What a nanobody needs to bind a longin domain protein

The target is a longin domain-containing protein from teleost fish: MSLILFALVVRVRDGLPLSASTDFQHNPELQERKQQLRTISKALSLFPDRGVVKGHDLNIYFLSSEGVSYMSVCDARLPAAMAFCFLEDLRWEFTAHMDNAKVALAARPYPFLEFGM

The starting nanobody, numbered sequentially along its chain, is: QVQLVESGGGLVQAGGSLRLSCAASGRNFIIVSAGWFRQAPGKEREFVAAIIWSSGNTYYADSVKGRFTISRDNAKNTVYLQMNSLKPEDTAVYYCAAAVRDLDNPGAPYVEVYWGQGTQVTVSS

Folding the sequences together gives this model.
């Protein structure tokens, strides 16, 4: 059972979703945390590059770099260092497969869906 | 760990003014940035204003520029939103948010973001 429950990759300037993990769980707390994640994703330029939004059972983690933010909802038992290691790995995979010019010019949500998690 | 408490909401007539306050309390933290968001019934929460604590630089949503002013009192760990020339469209629950660093974990390469529970602002026509 994974302690990483959801991941989202967004463009920093406007919060445009670029890729998202598949979510098979219908968990009301997860859905509320995903909504908070989306709120934060639209205002990322106002925050430092790395952050945690702590919850009771589920934390939101975000890592922003070069106009893209890598965000996740994780079980609060996951150490912060491991959550950020996951986001750094996600950044590595995304940048290895994606062109920064295509990211900057994307006009619709989820243009890189096949990237996935 | 850190708690944010909003106050100052209420009912006001269009054209009126309100001042919101958000006090941050807790142990061994410093504020890096703080801001206000709002959520009208049936709508997603949206950005209103933000302030960078060290520089004092401010940012506003287009819909509130010229009418709202964000400010801070560093000694009180408090952020304010002065809302002037209020319109019925400003009716919403207003939420404070703050990004802080935990001084008990000074090597952490990340901030912690906290939200308040909200204060209702209602602008009647």
């Amino acid at each position: 059972m994974s302690l990483i429950l959801f991941a989202l990759v967004v463009r920093v300037r406007d919060g445009l979703p670029l890729s998202a993990s598949t979510d098979f769980q219908h968990n009301p707390e997860l859905q509320e945390r995903k909504q908070q994640l989306r709120t934060i994703s639209k205002a990322l330029s106002l925050f430092p590059d790395r952050g945690v939004v702590k919850g009771h059972d589920l934390n939101i983690y975000f890592l922003s770099s070069e106009g893209v933010s890598y965000m996740s909802v994780c079980d609060a038992r996951l150490p912060a260092a491991m959550a950020f290691c996951f986001l750094e790995d996600l950044r590595w995979e995304f940048t290895a497969h994606m062109d920064n010019a295509k990211v900057a010019l994307a006009a619709r949500p989820y243009p890189f869906l096949e990237f996935g998690m | 760990q850190v708690q944010l408490v909003e106050s100052g909401g209420g009912l006001v007539q269009a054209g009126g003014s309100l001042r919101l306050s958000c006090a941050a309390s807790g142990r061994n933290f410093i504020i890096v940035s703080a801001g206000w968001f709002r959520q009208a019934p049936g709508k997603e929460r949206e950005f209103v204003a933000a302030i960078i604590w060290s520089s004092g630089n401010t940012y506003y949503a287009d819909s509130v520029k010229g009418r709202f002013t964000i400010s801070r009192d560093n000694a009180k760990n408090t952020v304010y939103l002065q809302m002037n020339s209020l319109k019925p469209e400003d009716t919403a629950v207003y939420y404070c948010a703050a990004a802080v660093r935990d001084l008990d974990n000074p090597g952490a390469p990340y901030v912690e973001v906290y939200w308040g529970q909200g204060t209702q602002v209602t602008v009647s026509s």

All structures and binding outcomes here come from computation, and none is measured.

Should V111I + E112D be expected to leave binding intact, or change it? Change it, much for the worse. In the binder's CDR3, Val111 rests on target Pro48 and forms backbone hydrogen bonds with target Arg50 and Val52, while Glu112 makes a salt bridge to target Lys54. The variant has no reliable pose. Added bulk may disturb the backbone pairing, or the shorter acid may miss the lysine. The starting design stays.

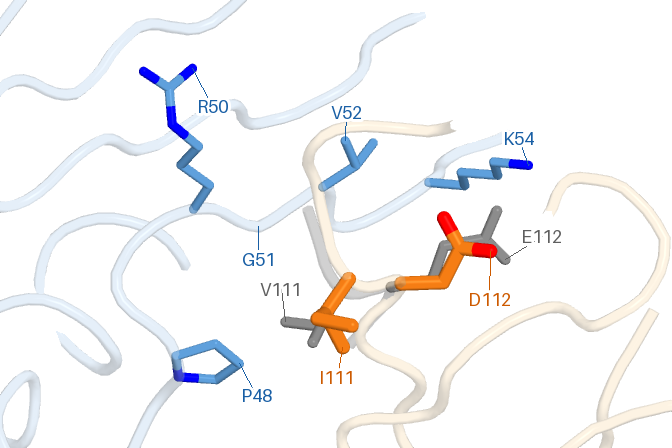
V111I + E112D near target Pro48, Arg50, Val52 and Lys54, with old side chains gray, new ones orange and target residues blue. The close-ups each come from a single predicted structure, whose polar contacts are dashed; only those that persist from model to model count as bonds in the text.

Does A108S + E112D + V113I sacrifice predicted binding strength? Yes, it does. In CDR3, position 108 has no lasting contact either way, and Ile113 keeps valine's contacts with target Phe47, Val52, Val53 and Phe62. Asp112, however, only grazes target Val52 and Lys54. Losing the salt bridge is the likeliest cost, and the variant is dropped.

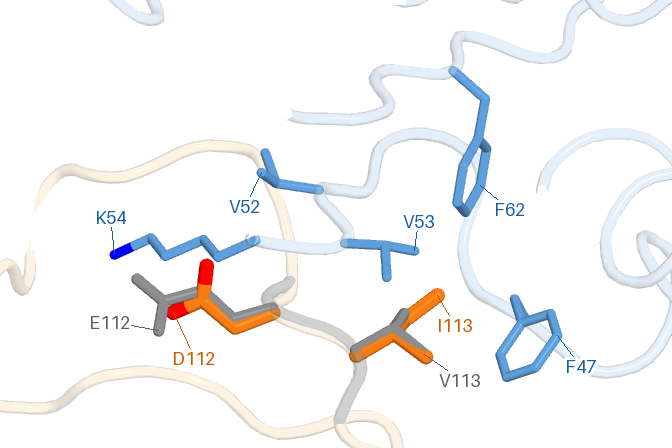
V113I and E112D beside target Phe47, Val53, Lys54 and Phe62.

Is P109D + V111K predicted to bind better or worse than the best design so far? Better. In CDR3, Pro109 simply lies against target Arg50, whereas Asp109 adds a salt bridge, a plausible source of the gain. Lys111 retains valine's contacts, including the backbone bonds. Elsewhere, binder Phe37 gains target Phe47, binder Trp115 gains target Gln36, and binder Ala99 shifts from target Phe47 to Pro48. Both mutations carry forward.

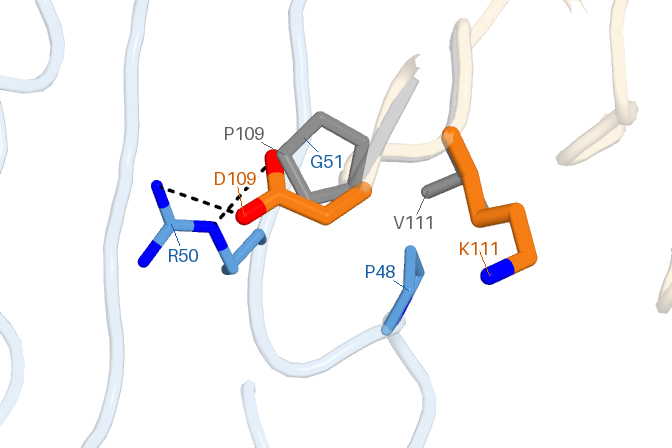
V111K and P109D beside target Pro48, Arg50 and Gly51.

Up, down or flat: how does Y59E + D109P affect predicted binding? Down. Glu59 in CDR2 still touches target Leu46, as tyrosine did, but a charge is a poor partner for leucine. Pro109 gives up the salt bridge and hardly reaches target Arg50, and binder Trp115 loses target Gln36. Either mutation could contribute, and neither is kept.

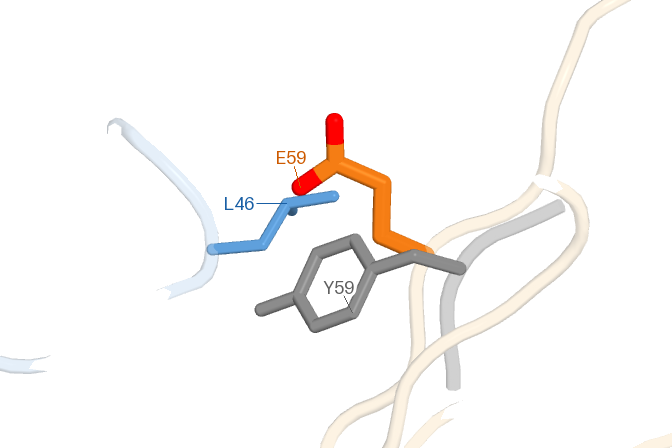
Y59E beside target Leu46.

What is the expected outcome of S33W + Y59W + D109N relative to the best design so far? Binding is predicted to be severely impaired. Ser33 in CDR1 brushes target Leu46 and binder Tyr59 rests on it, so two tryptophans may crowd that spot. Asn109 also lacks the charge that pairs with target Arg50. No dependable pose emerges to separate these explanations, and the variant is discarded.

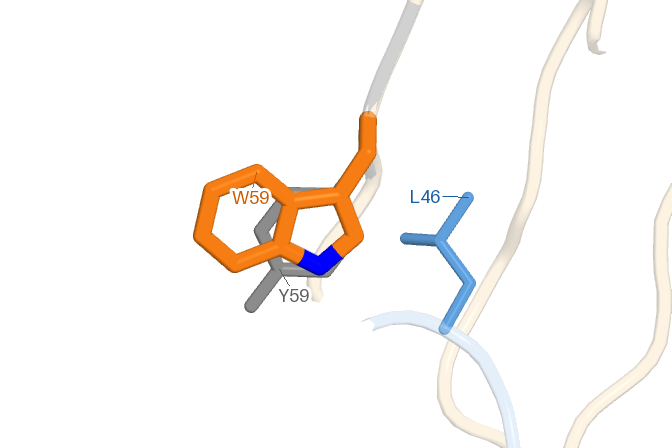
Y59W near target Leu46, with the variant overlaid on the earlier design's pose.

Up, down or flat: predicted binding after V32K + V113I? Up. Position 32 in CDR1 has no stable target contact before or after this change. Ile113 keeps the backbone bond to target Val52 and the packing against target Phe47, Val53 and Phe62, and now reaches Pro48 too. Its extra carbon probably fills this hydrophobic patch better, though a role for Lys32 cannot be excluded. Both are kept.

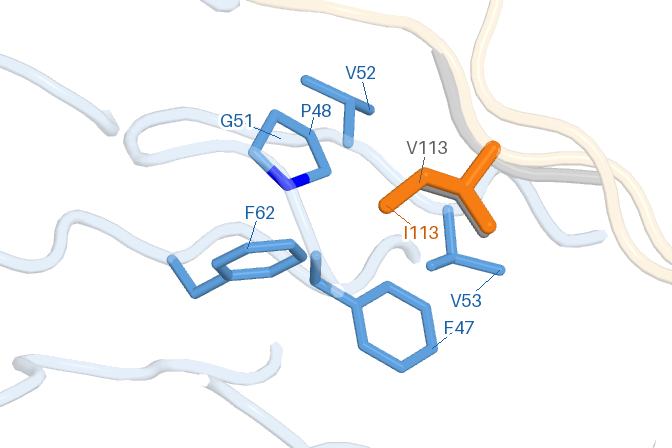
V113I among target Phe47, Pro48, Val53 and Phe62.

Should Y110R + I113Q be expected to preserve binding, or change it? Change it, for the worse. Tyr110 in CDR3 lies against target Arg50 and Val52 on the strand and the helical residues Ala80 and Phe84, while arginine finds no lasting contact. Gln113 trades isoleucine's contacts for hydrogen bonds to the backbone of target Ser45, Leu46 and Phe47, and the binder sits differently. These polar bonds apparently cannot replace the lost packing, so the variant is set aside.

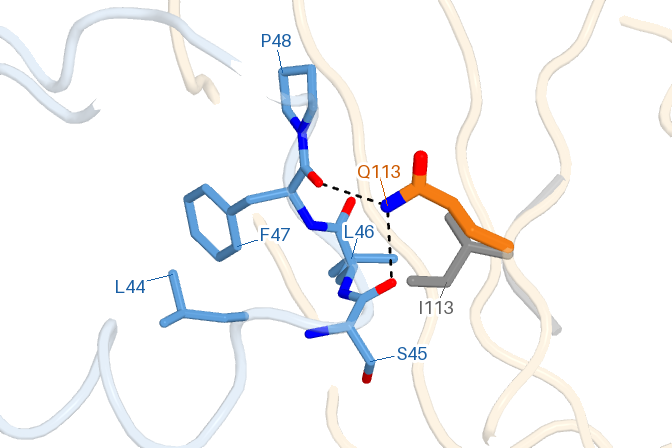
I113Q near target Ser45, Leu46 and Phe47, with the old binder overlaid on the new pose.

Does I31L + N57D + I113F cost predicted binding strength? Yes, a great deal. Positions 31 in CDR1 and 57 in CDR2 stay clear of steady contact. Phe113 keeps isoleucine's contacts and adds packing on target Gly51 and Val52 and a backbone bond to target Lys54. Binder Glu112 and Tyr114 also settle against that lysine, while binder Ala99 loses target Pro48. The contacts do not explain the drop, a reminder that touching more need not mean fitting better. Nothing is kept.

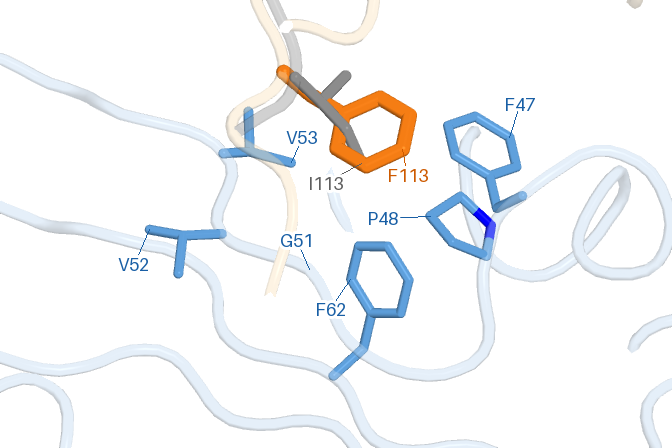
I113F among target Phe47, Gly51, Val52, Val53 and Phe62.

Would D109A + Y110F be expected to bind better or worse than the best design so far? Far worse. Ala109 cannot form a salt bridge with target Arg50, and Phe110 keeps the ring that lies by target Ala80 and Phe84 but lacks the hydroxyl. With no trustworthy pose, the two losses cannot be weighed against each other. Asp109 and Tyr110 remain.

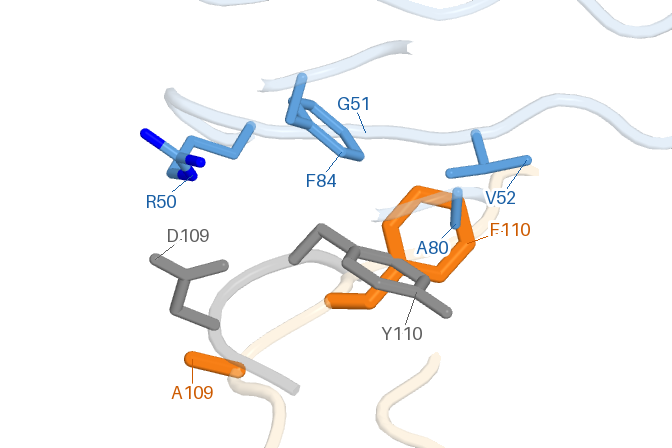
Y110F and D109A near target Arg50, Val52, Ala80 and Phe84, overlaid on the earlier design's pose.

Does A99V + D109Y move predicted binding up, down or not at all? Sharply down. Valine enlarges the CDR3 residue that touches target Pro48, and tyrosine puts a bulky, neutral ring where aspartate pairs with target Arg50. The variant cannot be placed with confidence. The missing charge is a reasonable suspect, though it is not tested alone, and the pair is dropped.

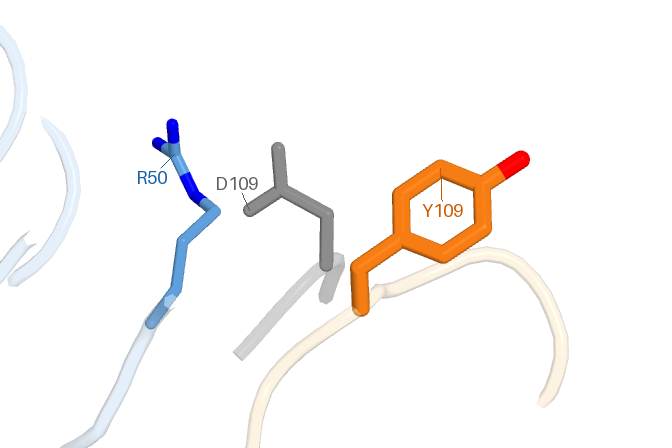
D109Y near target Arg50, overlaid on the earlier design's pose.

How is D104E + D109P + K111V expected to compare with the best design so far? Binding is predicted to be much weaker. Position 104 in CDR3 has no firm contact either way. Val111 keeps the backbone bonds, and Pro109 touches target Arg50 without a salt bridge. Binder Phe37 loses target Phe47, binder Ile113 loses target Pro48, and binder Ala99 slips from Pro48 back to Phe47. This largely reverses the effects of P109D + V111K, suggesting that the pair helps seat the binder on this target loop. The pair stays in place.

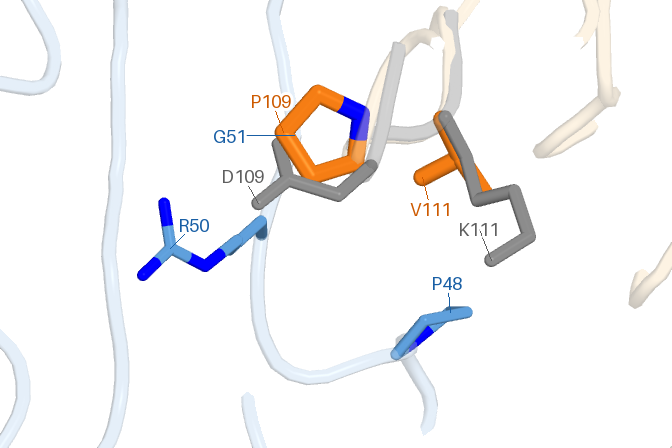
K111V and D109P beside target Pro48, Arg50 and Gly51.

Predicted binding after A99G + Y110K + K111R: up, down or flat? Far down. Glycine removes the methyl group that meets target Pro48, Lys110 replaces a well-packed ring with a positive charge near target Arg50, and Arg111 enlarges a residue in the paired backbone. No credible pose results. Losing the ring may matter most, as the Y110R variant also fares poorly. None carries forward.

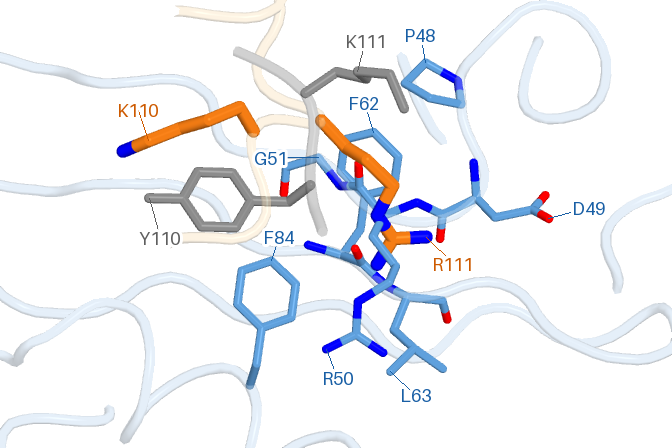
K111R and Y110K near target Pro48, Arg50 and Phe84, overlaid on the earlier design's pose.

Should D109E + Y110F be expected to leave binding as it is? No, it changes greatly for the worse. Both mutations are conservative, keeping an acid for target Arg50 and a ring for target Phe84, yet the pose is uncertain. Aspartate's exact length may matter, or tyrosine's hydroxyl, which the D109A + Y110F variant also lacks. The variant is dropped.

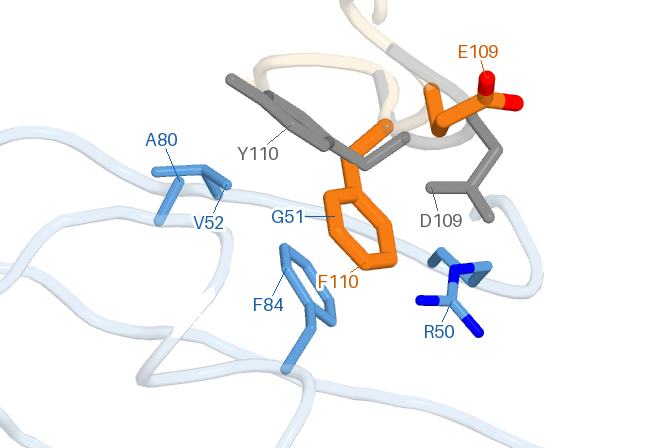
Y110F and D109E near target Arg50, Val52, Ala80 and Phe84, overlaid on the earlier design's pose.

Does Y59E + I113R give up predicted binding strength? Yes, heavily. Glu59 again offers a charge to target Leu46, and Arg113 brings a long, charged side chain to the site where isoleucine meets target Phe47, Val53 and Phe62. No convincing pose is found. Burying a charge there is probably costly, and neither mutation is kept.

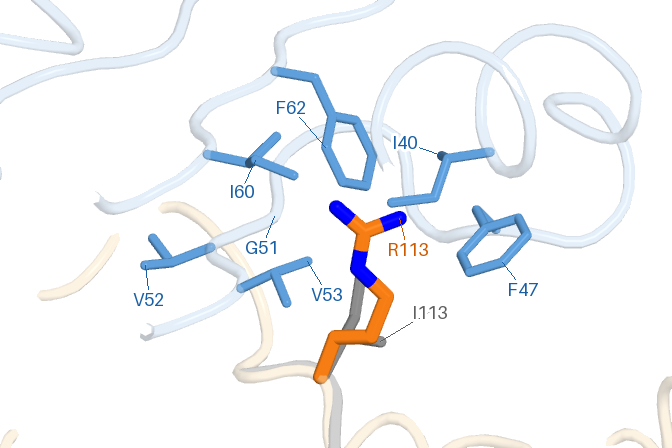
I113R near target Phe47, Val53 and Phe62, overlaid on the earlier design's pose.

Is D109G + I113D predicted to bind better or worse than the best design so far? Much worse. Gly109 has no side chain for target Arg50, and Asp113 puts an acid against the hydrophobic patch around target Phe62. The binder has no reliable placement. Together with the glutamine and arginine variants, this suggests that position 113 needs to be nonpolar, so isoleucine stays.

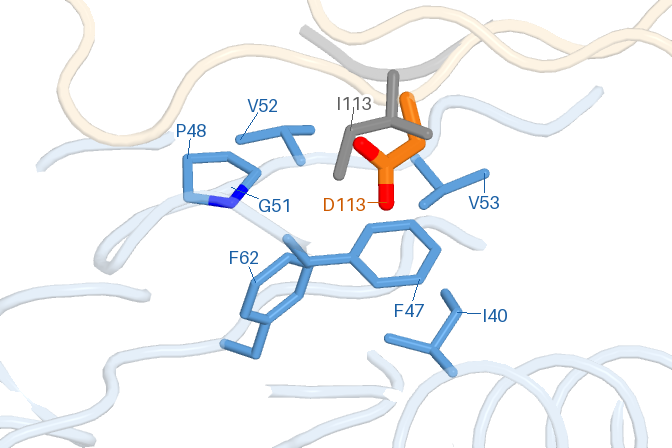
I113D near target Phe47, Pro48, Val53 and Phe62, overlaid on the earlier design's pose.

Up, down or flat: what does A99P + D109P do to predicted binding? Down, by a wide margin. Pro109 removes the salt bridge to target Arg50, and Pro99 constrains the base of CDR3, where alanine touches target Pro48. The pose is unresolved. Other Pro109 variants do find one, so Pro99 may add a penalty of its own. Both are discarded.

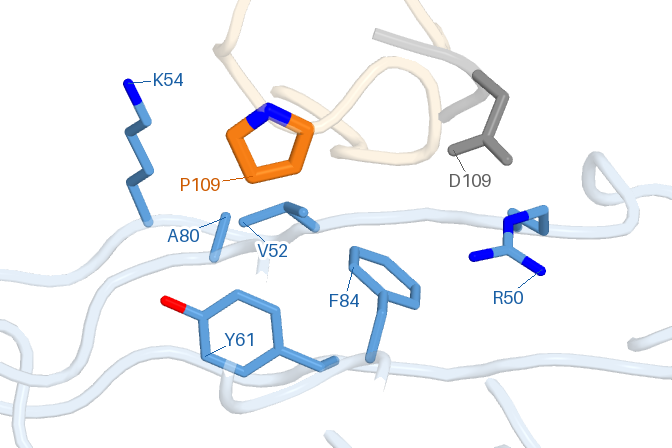
D109P near target Arg50 and Val52, overlaid on the earlier design's pose.

What is the expected effect of D109G + E112N relative to the best design so far? Binding is predicted to be badly impaired. The mutations remove the binder's acids opposite target Arg50 and Lys54, and no firm pose remains. Those salt bridges flank the paired backbone and plausibly hold it in register. Both acids are retained.

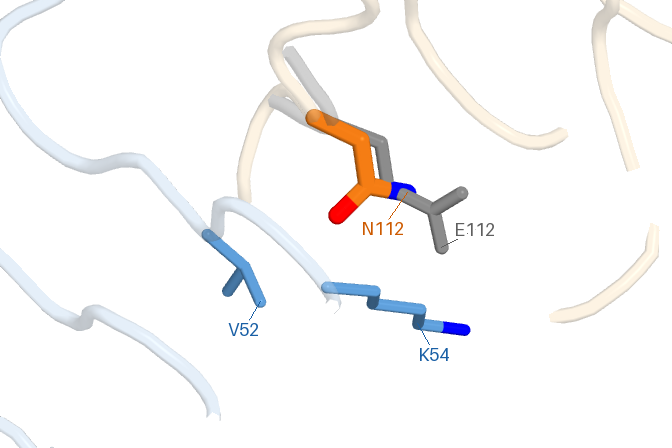
E112N near target Val52 and Lys54, overlaid on the earlier design's pose.

Up, down or flat: predicted binding with I52T + Y59A + A99V? Up. In the binder's CDR2, position 52 has no steady contact either way, and Ala59 only skims target Leu46, so the tyrosine appears dispensable. Val99 touches both target Phe47 and Pro48, where alanine reaches only Pro48, and binder Ile113 gains target Gly51. Fuller packing on this loop may explain the gain, though no variant isolates it. The result also points to D109Y as the likelier problem in A99V + D109Y. All three mutations are kept.

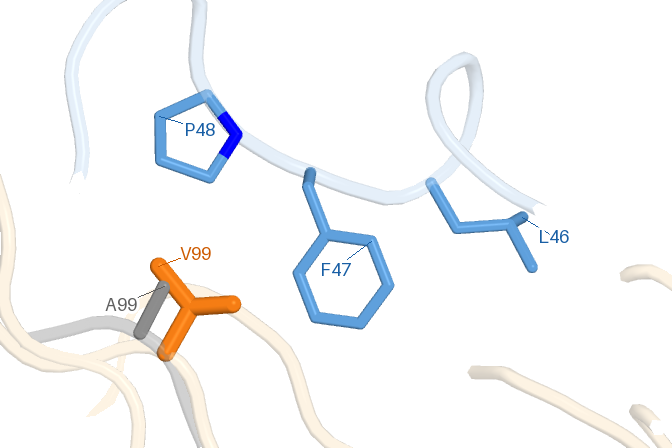
A99V beside target Leu46, Phe47 and Pro48.

The best design overall carries V32K + I52T + Y59A + A99V + P109D + V111K + V113I. It has a confidently modelled interface and is predicted to bind far better than the starting nanobody.

Its sequence is: QVQLVESGGGLVQAGGSLRLSCAASGRNFIIKSAGWFRQAPGKEREFVAAITWSSGNTAYADSVKGRFTISRDNAKNTVYLQMNSLKPEDTAVYYCAAVVRDLDNPGADYKEIYWGQGTQVTVSS

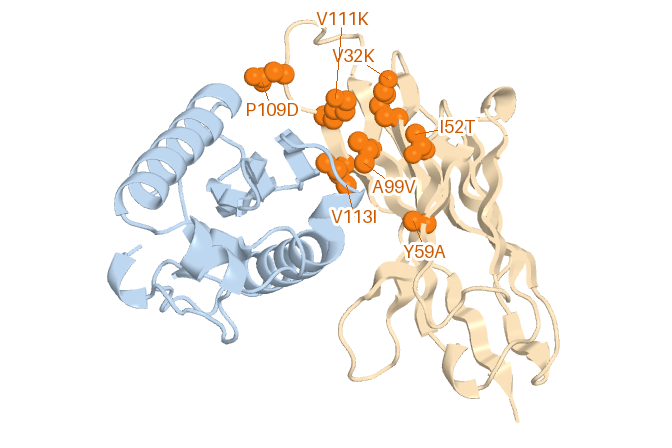
The final complex, with the target pale blue, the binder pale orange and side chains that differ from the start as orange spheres.

The predictions favor a binder whose CDR3 pairs with the target strand, through backbone bonds from binder positions 111 and 113 to target Arg50 and Val52. Lysine at 111 suits that arrangement. On either side they favor an acid, with Asp109 facing target Arg50 and the longer Glu112 reaching target Lys54.

They also favor close packing: Tyr110 against target Arg50, Val52, Ala80 and Phe84, Ile113 against target Phe47, Pro48, Val53 and Phe62, and a small branched residue such as Val99 on the target's Phe47 and Pro48 loop. The framework completes the interface. Binder Phe37, Arg45 and Trp115 meet target Thr39, binder Phe47 covers target Leu46, and binder Glu44 pairs with target Lys42, though none of these is varied.

The predictions weigh against replacing Asp109 or Tyr110, even conservatively, against shortening or neutralizing Glu112, and against polar, charged or aromatic side chains at 113. Because every variant combines mutations, each of these preferences is an inference from the overall pattern.